Scientist: The target is a NIPSNAP domain-containing protein from Alphaproteobacteria: MIVEMRTYTIQPGSTPEYFKVYENMGMQAQKEILGHMVGYYATEIGELNQVVHMWAYDSLNSRVERRAKLMNDERWQKMLPELRKFIISQKTQILIPAPFAKIPKID

The starting minibinder is: MSKRRRRAIYADNGREAKRLDAVLDDYLARRRSGKVPREALARQHQKLNRDIVALLAEERRFIGPNG

Modelled complex:
Amino acid sequence: MIVEMRTYTIQPGSTPEYFKVYENMGMQAQKEILGHMVGYYATEIGELNQVVHMWAYDSLNSRVERRAKLMNDERWQKMLPELRKFIISQKTQILIPAPFAKIPKID
Amino acid sequence: MSKRRRRAIYADNGREAKRLDAVLDDYLARRRSGKVPREALARQHQKLNRDIVALLAEERRFIGPNG
């Protein structure tokens, strides 16, 4: 199991609009197709105007396959141009769950 | 970008991801064993890190910024 942590720096003050677009247009597609949202957050203290979200996959290959399917989904394709308006930059990291904090698989 | 070129990129990324899954599994198993010298693990990790980072960057280059 791997966890991908995605960190987006977004337009200052745009978090409510970002979340509205995401929830209304693409969240269901992403949850269905990727399968395991570990968490979805906005920074409130510290380095502001960031969205941090994490997705669990069985493998890097599973991630490639699931993300390819997501990029072909019509709901996702319609959302992306609207969501991109808020995104200044992004970072991606691959995390390994600690032995004491294993993430349950989605049933 | 054409559908043909797009499919080729996904197929290449899939093959590389399967290779890197095996390298990652080996690295993690070796690290868990406690039997491999720290410098050997560090060298394996440096290469693995560069390769995985490249895989992630290649996806962005051809797919664009996405959620």

All structures and binding outcomes here are computed, not measured.

The first variant combines p.Glu59Asp and p.Asn66Glu. Binder Glu59, in helix 2, forms salt bridges with target Arg63 and Arg67, while loop residue Asn66 contacts target Arg6, Tyr8, Arg67 and Met71. How does it rank against the start, our baseline?

Colleague: Level in the predictions, so the baseline stays. Asp59 keeps both bridges and adds target Arg6, but sits near the target's like-charged Glu4, and Glu66 makes no lasting contact. Gains and losses may cancel.

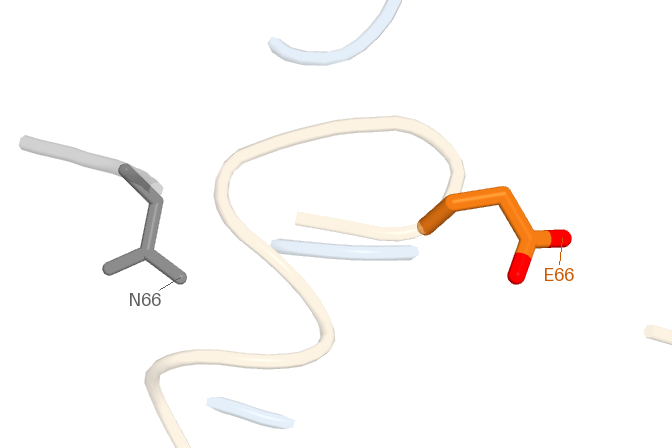
The p.Asn66Glu edit, with the old binder overlaid on the new pose, shows the old side chain in gray and the new in orange; target residues, blue in close-ups, are too distant to appear. These views use one predicted model apiece and draw its polar contacts as dashes; a bond that most other predictions lack is treated as absent in the text.

Scientist: Next come p.Asp21Asn and p.Leu56Gly. Asp21, in helix 1, hydrogen-bonds to the backbone of target Leu60 and Asn61; Leu56, in helix 2, rests on target Thr92 and Ile94. Tighter, looser or the same?

Colleague: Far looser, as modelled, with no reliable pose to inspect. Losing a charge suited to the start of a target helix could hurt, as could replacing a hydrophobic contact with flexible glycine.

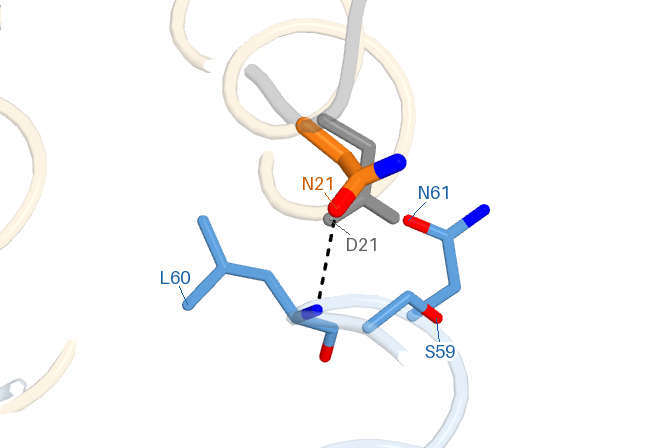
The p.Asp21Asn edit is shown with target Ser59, Leu60 and Asn61.

Scientist: Does p.Asn13Ser, where helix 1 meets target Val64, push affinity up or down?

Colleague: Neither, the prediction suggests. Serine also lies against Val64, so one small polar residue apparently substitutes for another.

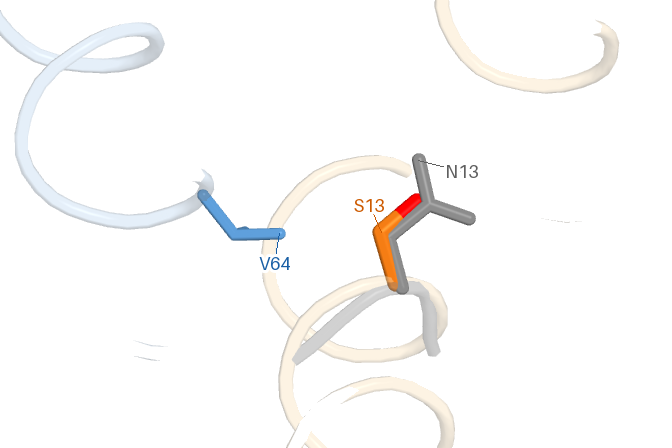
The p.Asn13Ser edit is shown with target Val64.

Scientist: Ile52, in helix 2, touches target Leu60, and the loop's Pro65 contacts target Arg84. Do p.Ile52Val and p.Pro65Phe give better affinity?

Colleague: Yes, far better predicted affinity, and this becomes the baseline. Val52 only grazes the target, while Phe65 nestles among target Tyr8, Leu80, Leu83, Arg84 and Ile87. Filling that largely hydrophobic pocket plausibly outweighs a lost salt bridge to target Arg67, though this variant doesn't separate the edits.

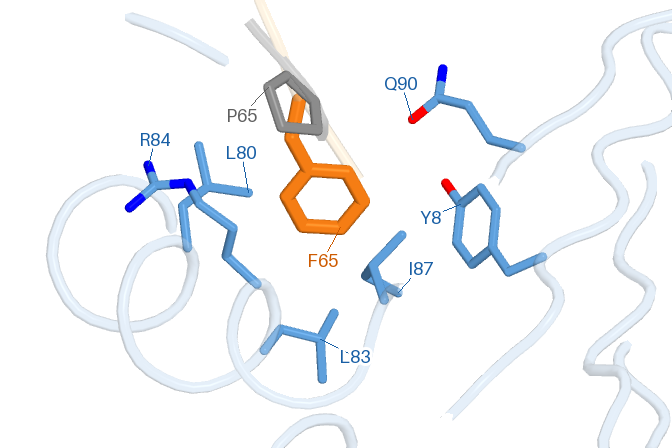
The p.Pro65Phe edit is shown with target Tyr8, Leu80, Leu83, Arg84 and Ile87.

Scientist: Take p.Phe65Ser and p.Gly67Gln, replacing that pocket residue and the terminal glycine, whose backbone bonds to target Tyr8 and Gln30. Would the binder lose grip?

Colleague: Yes, its predicted grip loosens greatly. Both new residues merely brush the target. Serine is probably too small and polar for the pocket, and the terminal hydrogen bonds vanish too.

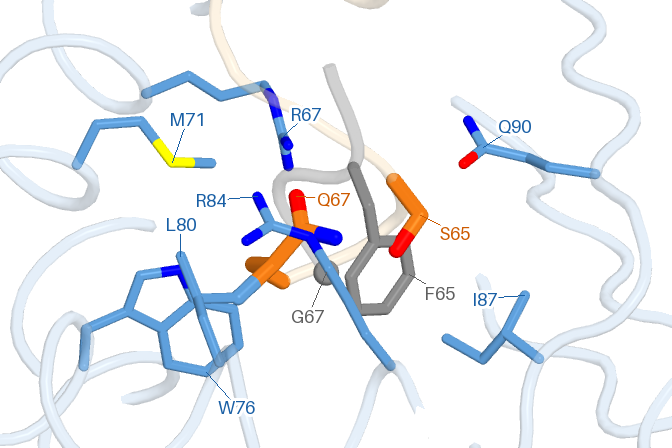
The p.Phe65Ser and p.Gly67Gln edits are shown with target Arg67, Trp76, Leu80, Arg84 and Gln90.

Scientist: True or false: p.Val52Ala and p.Phe65Ile weaken binding. Val52 skims target Leu60 and Ile94, and Phe65 fills the pocket.

Colleague: True, it is computed to be much weaker. Ala52 has no stable contact, and Ile65 lies toward target Ser89 and Gln90, away from Tyr8, Leu80 and Leu83. A short, branched side chain may lack the ring's reach.

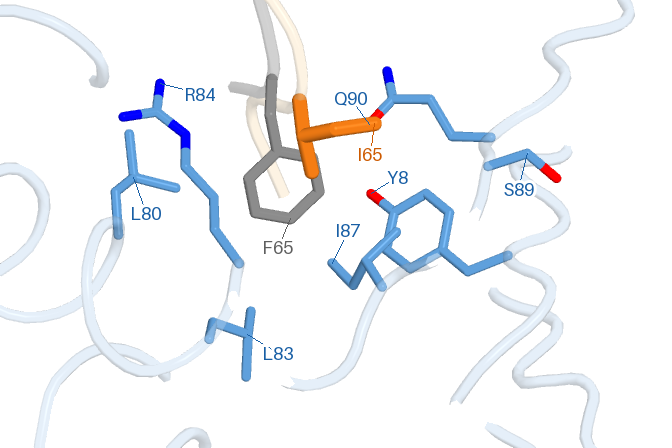
The p.Phe65Ile edit is shown with target Tyr8, Leu80, Leu83, Ser89 and Gln90.

Scientist: Binder Arg60, in helix 2, leans on target Gln90 and bonds to its backbone; Gly67 bonds to target Tyr8 and Gln30. Where does p.Arg60Gln with p.Gly67Ile rank?

Colleague: Level with the baseline in predicted binding, so neither is kept. Gln60 scarcely reaches Gln90. Ile67 keeps the backbone bonds and enters the pocket, taking over target Leu80 and Leu83 from Phe65. One hydrophobic occupant seems to replace another.

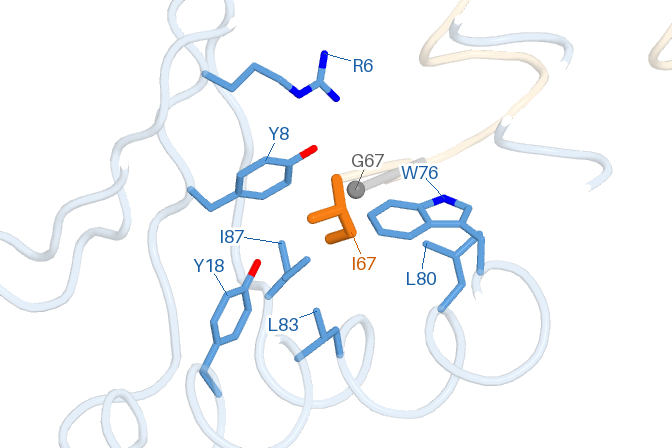
The p.Gly67Ile edit is shown with target Tyr8, Trp76, Leu80, Leu83 and Ile87.

Scientist: What is the verdict on p.Gly14Gln with p.Phe65Tyr? Gly14, in helix 1, lightly touches target Asn61 and Val64, and Phe65 holds the pocket.

Colleague: Much looser, by prediction. Gln14 gains hydrogen bonds to target Asn61 and Glu65, but Tyr65 leaves the pocket's interior and bonds to the backbone of target Ile88. Burying its hydroxyl may be costly, although either edit could contribute.

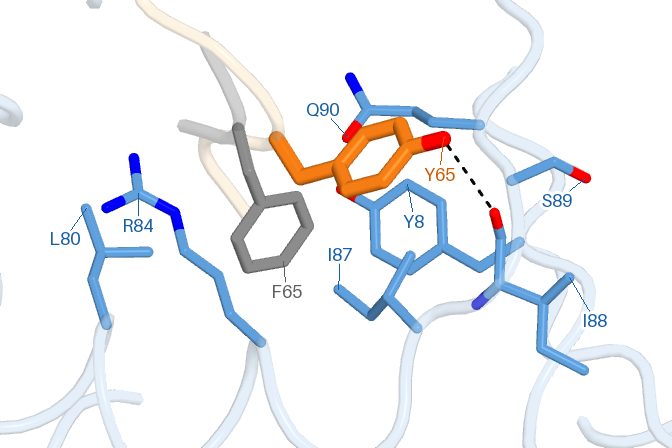
The p.Phe65Tyr edit is shown with target Tyr8, Leu80, Ile87, Ile88 and Gln90.

Scientist: Which way does p.Arg60Gln alone, at the contact with target Gln90, move affinity?

Colleague: Neither way appreciably, as modelled. Glutamine still rests against Gln90 without the backbone hydrogen bond, suggesting that bond adds little.

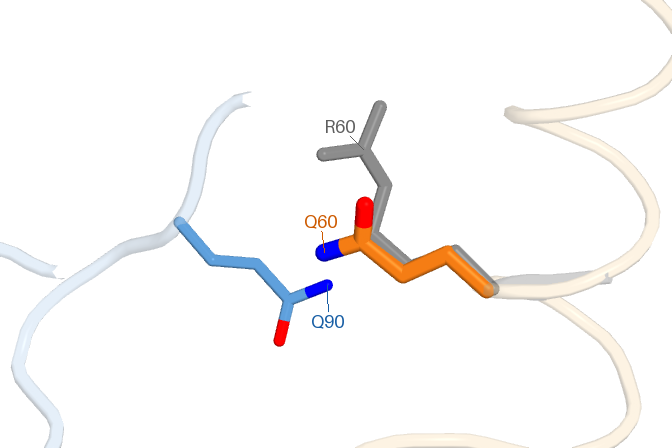
The p.Arg60Gln edit is shown with target Gln90.

Scientist: Tyr10, in helix 1, lies across target Arg67, Ala68 and Met71. Does p.Tyr10Phe improve affinity?

Colleague: No, predicted affinity is far poorer. Phe10 retains Ala68 and Met71 but loses Arg67. Only the hydroxyl is removed, so it appears important beside that charged residue, though the contacts hardly explain so large a drop.

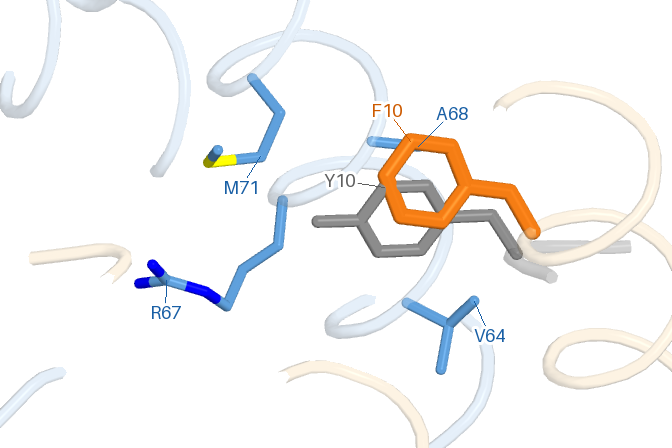
The p.Tyr10Phe edit is shown with target Val64, Arg67, Ala68 and Met71.

Scientist: True or false: p.Phe65Met, replacing the ring in the pocket, makes a weaker binder.

Colleague: True, far weaker in the prediction. Met65 touches target Ile87, Ser89 and Gln90 but misses Tyr8, Leu80 and Leu83. This edit isolates the position, and suggests that hydrophobicity without a broad, flat ring isn't enough.

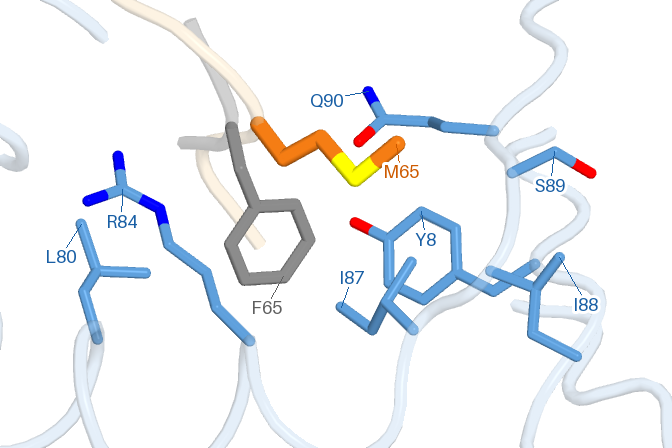
The p.Phe65Met edit is shown with target Tyr8, Leu80, Ile87, Ser89 and Gln90.

Scientist: In the baseline, Asn13 just grazes target Val64, and Leu56 covers target Thr92 and Ile94. Would p.Asn13Glu with p.Leu56Ser cost grip?

Colleague: Yes, a large loss is expected. Glu13 remains marginal, while Ser56 gives up both strand residues and only brushes target Arg63. Uncovering that strand surface is the likelier cause.

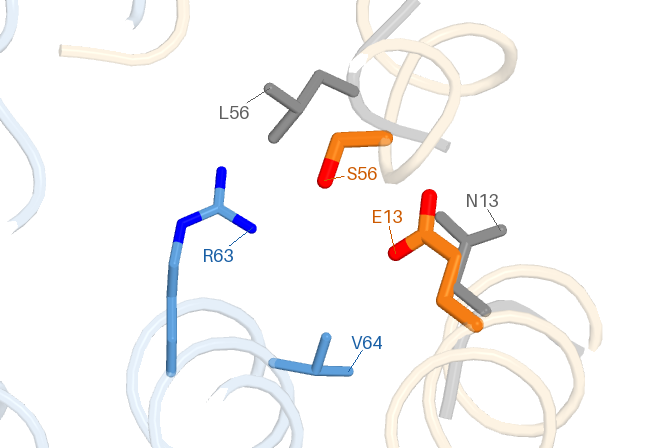
The p.Leu56Ser and p.Asn13Glu edits are shown with target Arg63 and Val64, the old binder overlaid on the new pose.

Scientist: How does p.Lys18Arg with p.Arg60His rank? Lys18, in helix 1, meets target Asn61, and Arg60 meets target Gln90.

Colleague: Its computed binding matches the baseline, which stays. Arg18 adds a hydrogen bond to Asn61, while His60 touches Gln90 without one. Both sites seem to tolerate other polar residues.

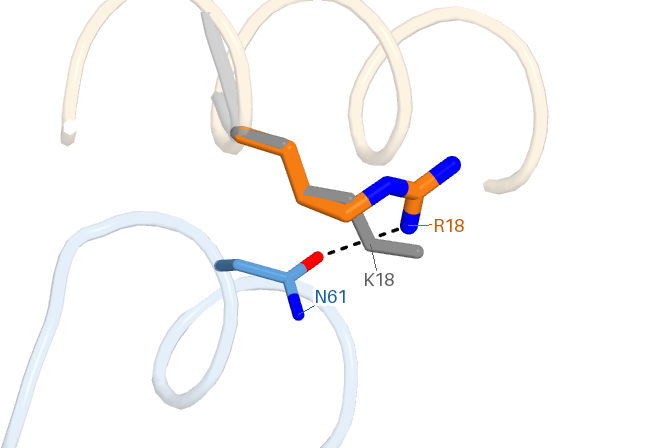
The p.Lys18Arg edit is shown with target Asn61.

Scientist: And p.Asn13Leu, at that faint contact with target Val64: tighter, looser or the same?

Colleague: Tighter, as predicted, and it joins the baseline. Leu13 settles against Val64. Serine touches that valine too, without benefit, so leucine's larger nonpolar surface probably makes the difference.

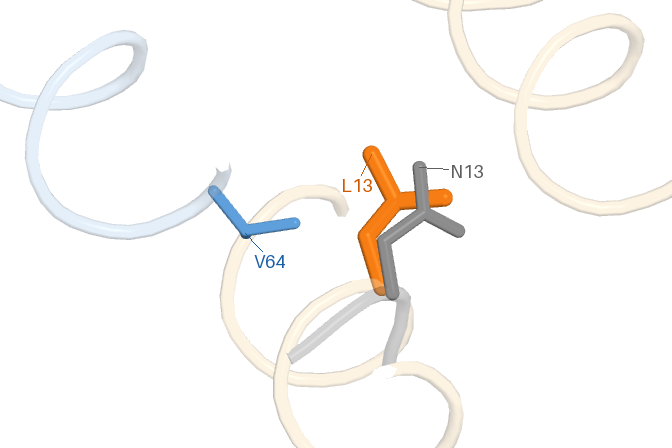
The p.Asn13Leu edit is shown with target Val64.

Scientist: The binder's Arg6, in helix 1, touches target Met71 and hydrogen-bonds to Asn72. Gly67 now bonds to target Tyr8, Gln30 and Arg67. Do p.Arg6Ser and p.Gly67Val send affinity up or down?

Colleague: Sharply down, in the model. Ser6 loses both contacts. Val67 keeps the backbone bonds and enters the pocket, while Phe65 loses target Leu80. Since isoleucine intrudes similarly in a neutral variant, I suspect the missing arginine, but it isn't tested alone.

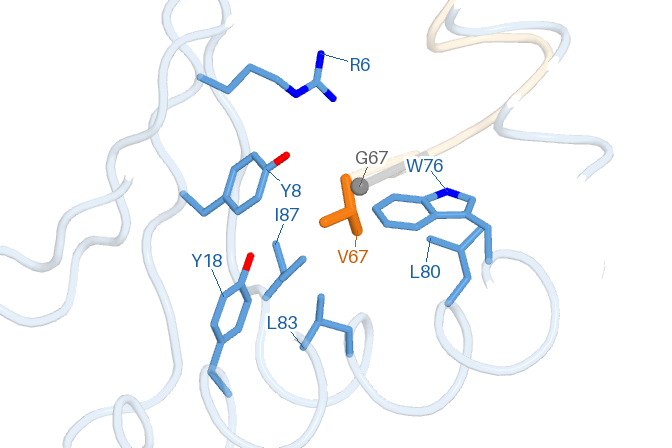
The p.Gly67Val edit is shown with target Tyr8, Trp76, Leu80 and Leu83.

Scientist: Along helix 1, Ala17 sits against target Leu60 and Asn61, and Leu24 skims target Ile2 and Ile96. Is affinity better with p.Ala17Leu and p.Leu24Arg?

Colleague: No, it is predicted to be poorer. Arg24 bonds to the backbone of target Met1, and Leu17 reaches target Val64, but Leu13 loses that valine and Leu56 loses target Thr92. Extra bulk at position 17 may disturb the neighbouring fit.

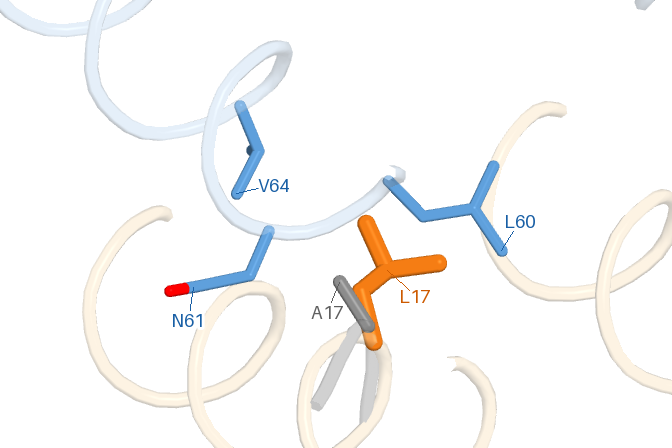
The p.Ala17Leu edit is shown with target Leu60, Asn61 and Val64.

Scientist: True or false: p.Leu20Tyr with p.Phe65Trp weakens binding. Leu20, in helix 1, brushes target Leu60, and Phe65 occupies the pocket.

Colleague: False; modelled binding hardly shifts, and the baseline stands. Tyr20 stays peripheral, while Trp65 keeps the pocket contacts and hydrogen-bonds to target Gln90. The pocket apparently accepts this larger ring.

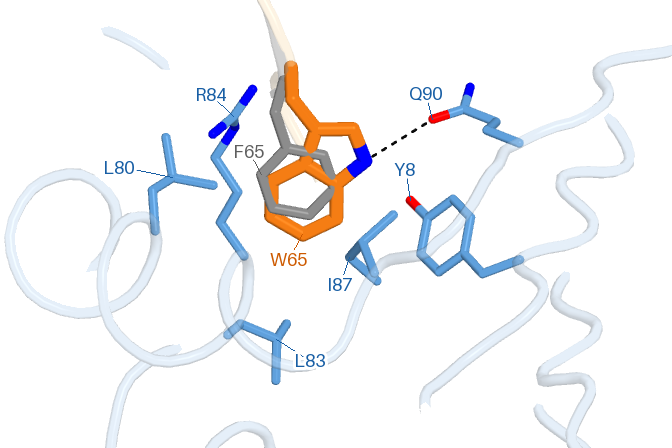
The p.Phe65Trp edit is shown with target Tyr8, Leu80, Leu83, Ile87 and Gln90.

Scientist: Leu56 covers target Thr92 and Ile94, and Asn66 hydrogen-bonds to target Arg6, Arg67 and Trp76. Would p.Leu56Ala with p.Asn66Gln loosen the grip?

Colleague: Yes, greatly, according to the prediction. Ala56 makes no persistent contact, and Gln66 keeps its backbone bonds but loses target Arg6. Every variant shrinking Leu56 fares badly, which suggests its bulk matters, though each carries a second edit.

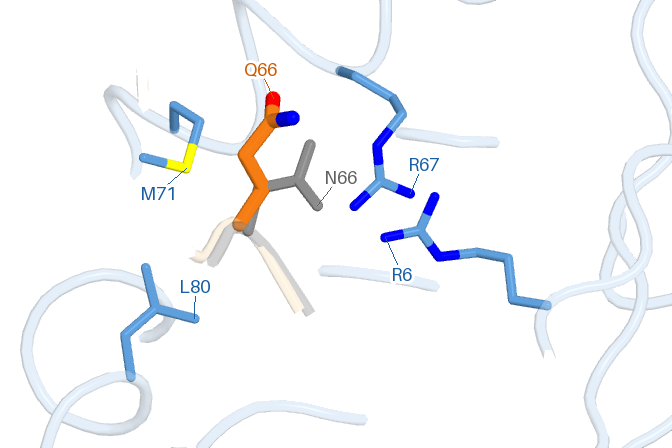
The p.Asn66Gln edit is shown with target Arg6, Arg67, Met71 and Leu80.

Scientist: Which design is best overall?

Colleague: The one carrying p.Asn13Leu, p.Ile52Val and p.Pro65Phe, which ranks far above the start and has a confidently predicted interface: MSKRRRRAIYADLGREAKRLDAVLDDYLARRRSGKVPREALARQHQKLNRDVVALLAEERRFIGFNG

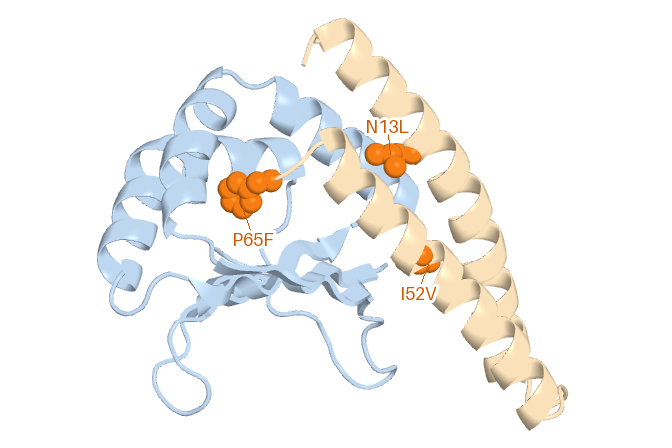
The final complex shows the target in pale blue and the binder in pale orange, with side chains that differ from the start as orange spheres.

Scientist: What does this target want from a binder?

Colleague: The predictions favor phenylalanine at binder position 65, in the pocket lined by target Tyr8, Leu80, Leu83, Arg84 and Ile87, with tryptophan apparently tolerated. They also favor tyrosine at 10, hydroxyl included, and leucine at 13 against target Val64.

Paired edits suggest, less certainly, keeping binder Leu56 over the target's strand, Asp21 at the start of its helix, Arg6 beside its Asn72, and a small residue at 17. Binder positions 18 and 60 accept the polar replacements tried, and glycine suffices for the backbone bonds at 67.

The things to avoid are small, aliphatic or hydroxyl-bearing residues at 65, a shortened side chain at 56, and hydrogen bonds gained at the expense of hydrophobic packing.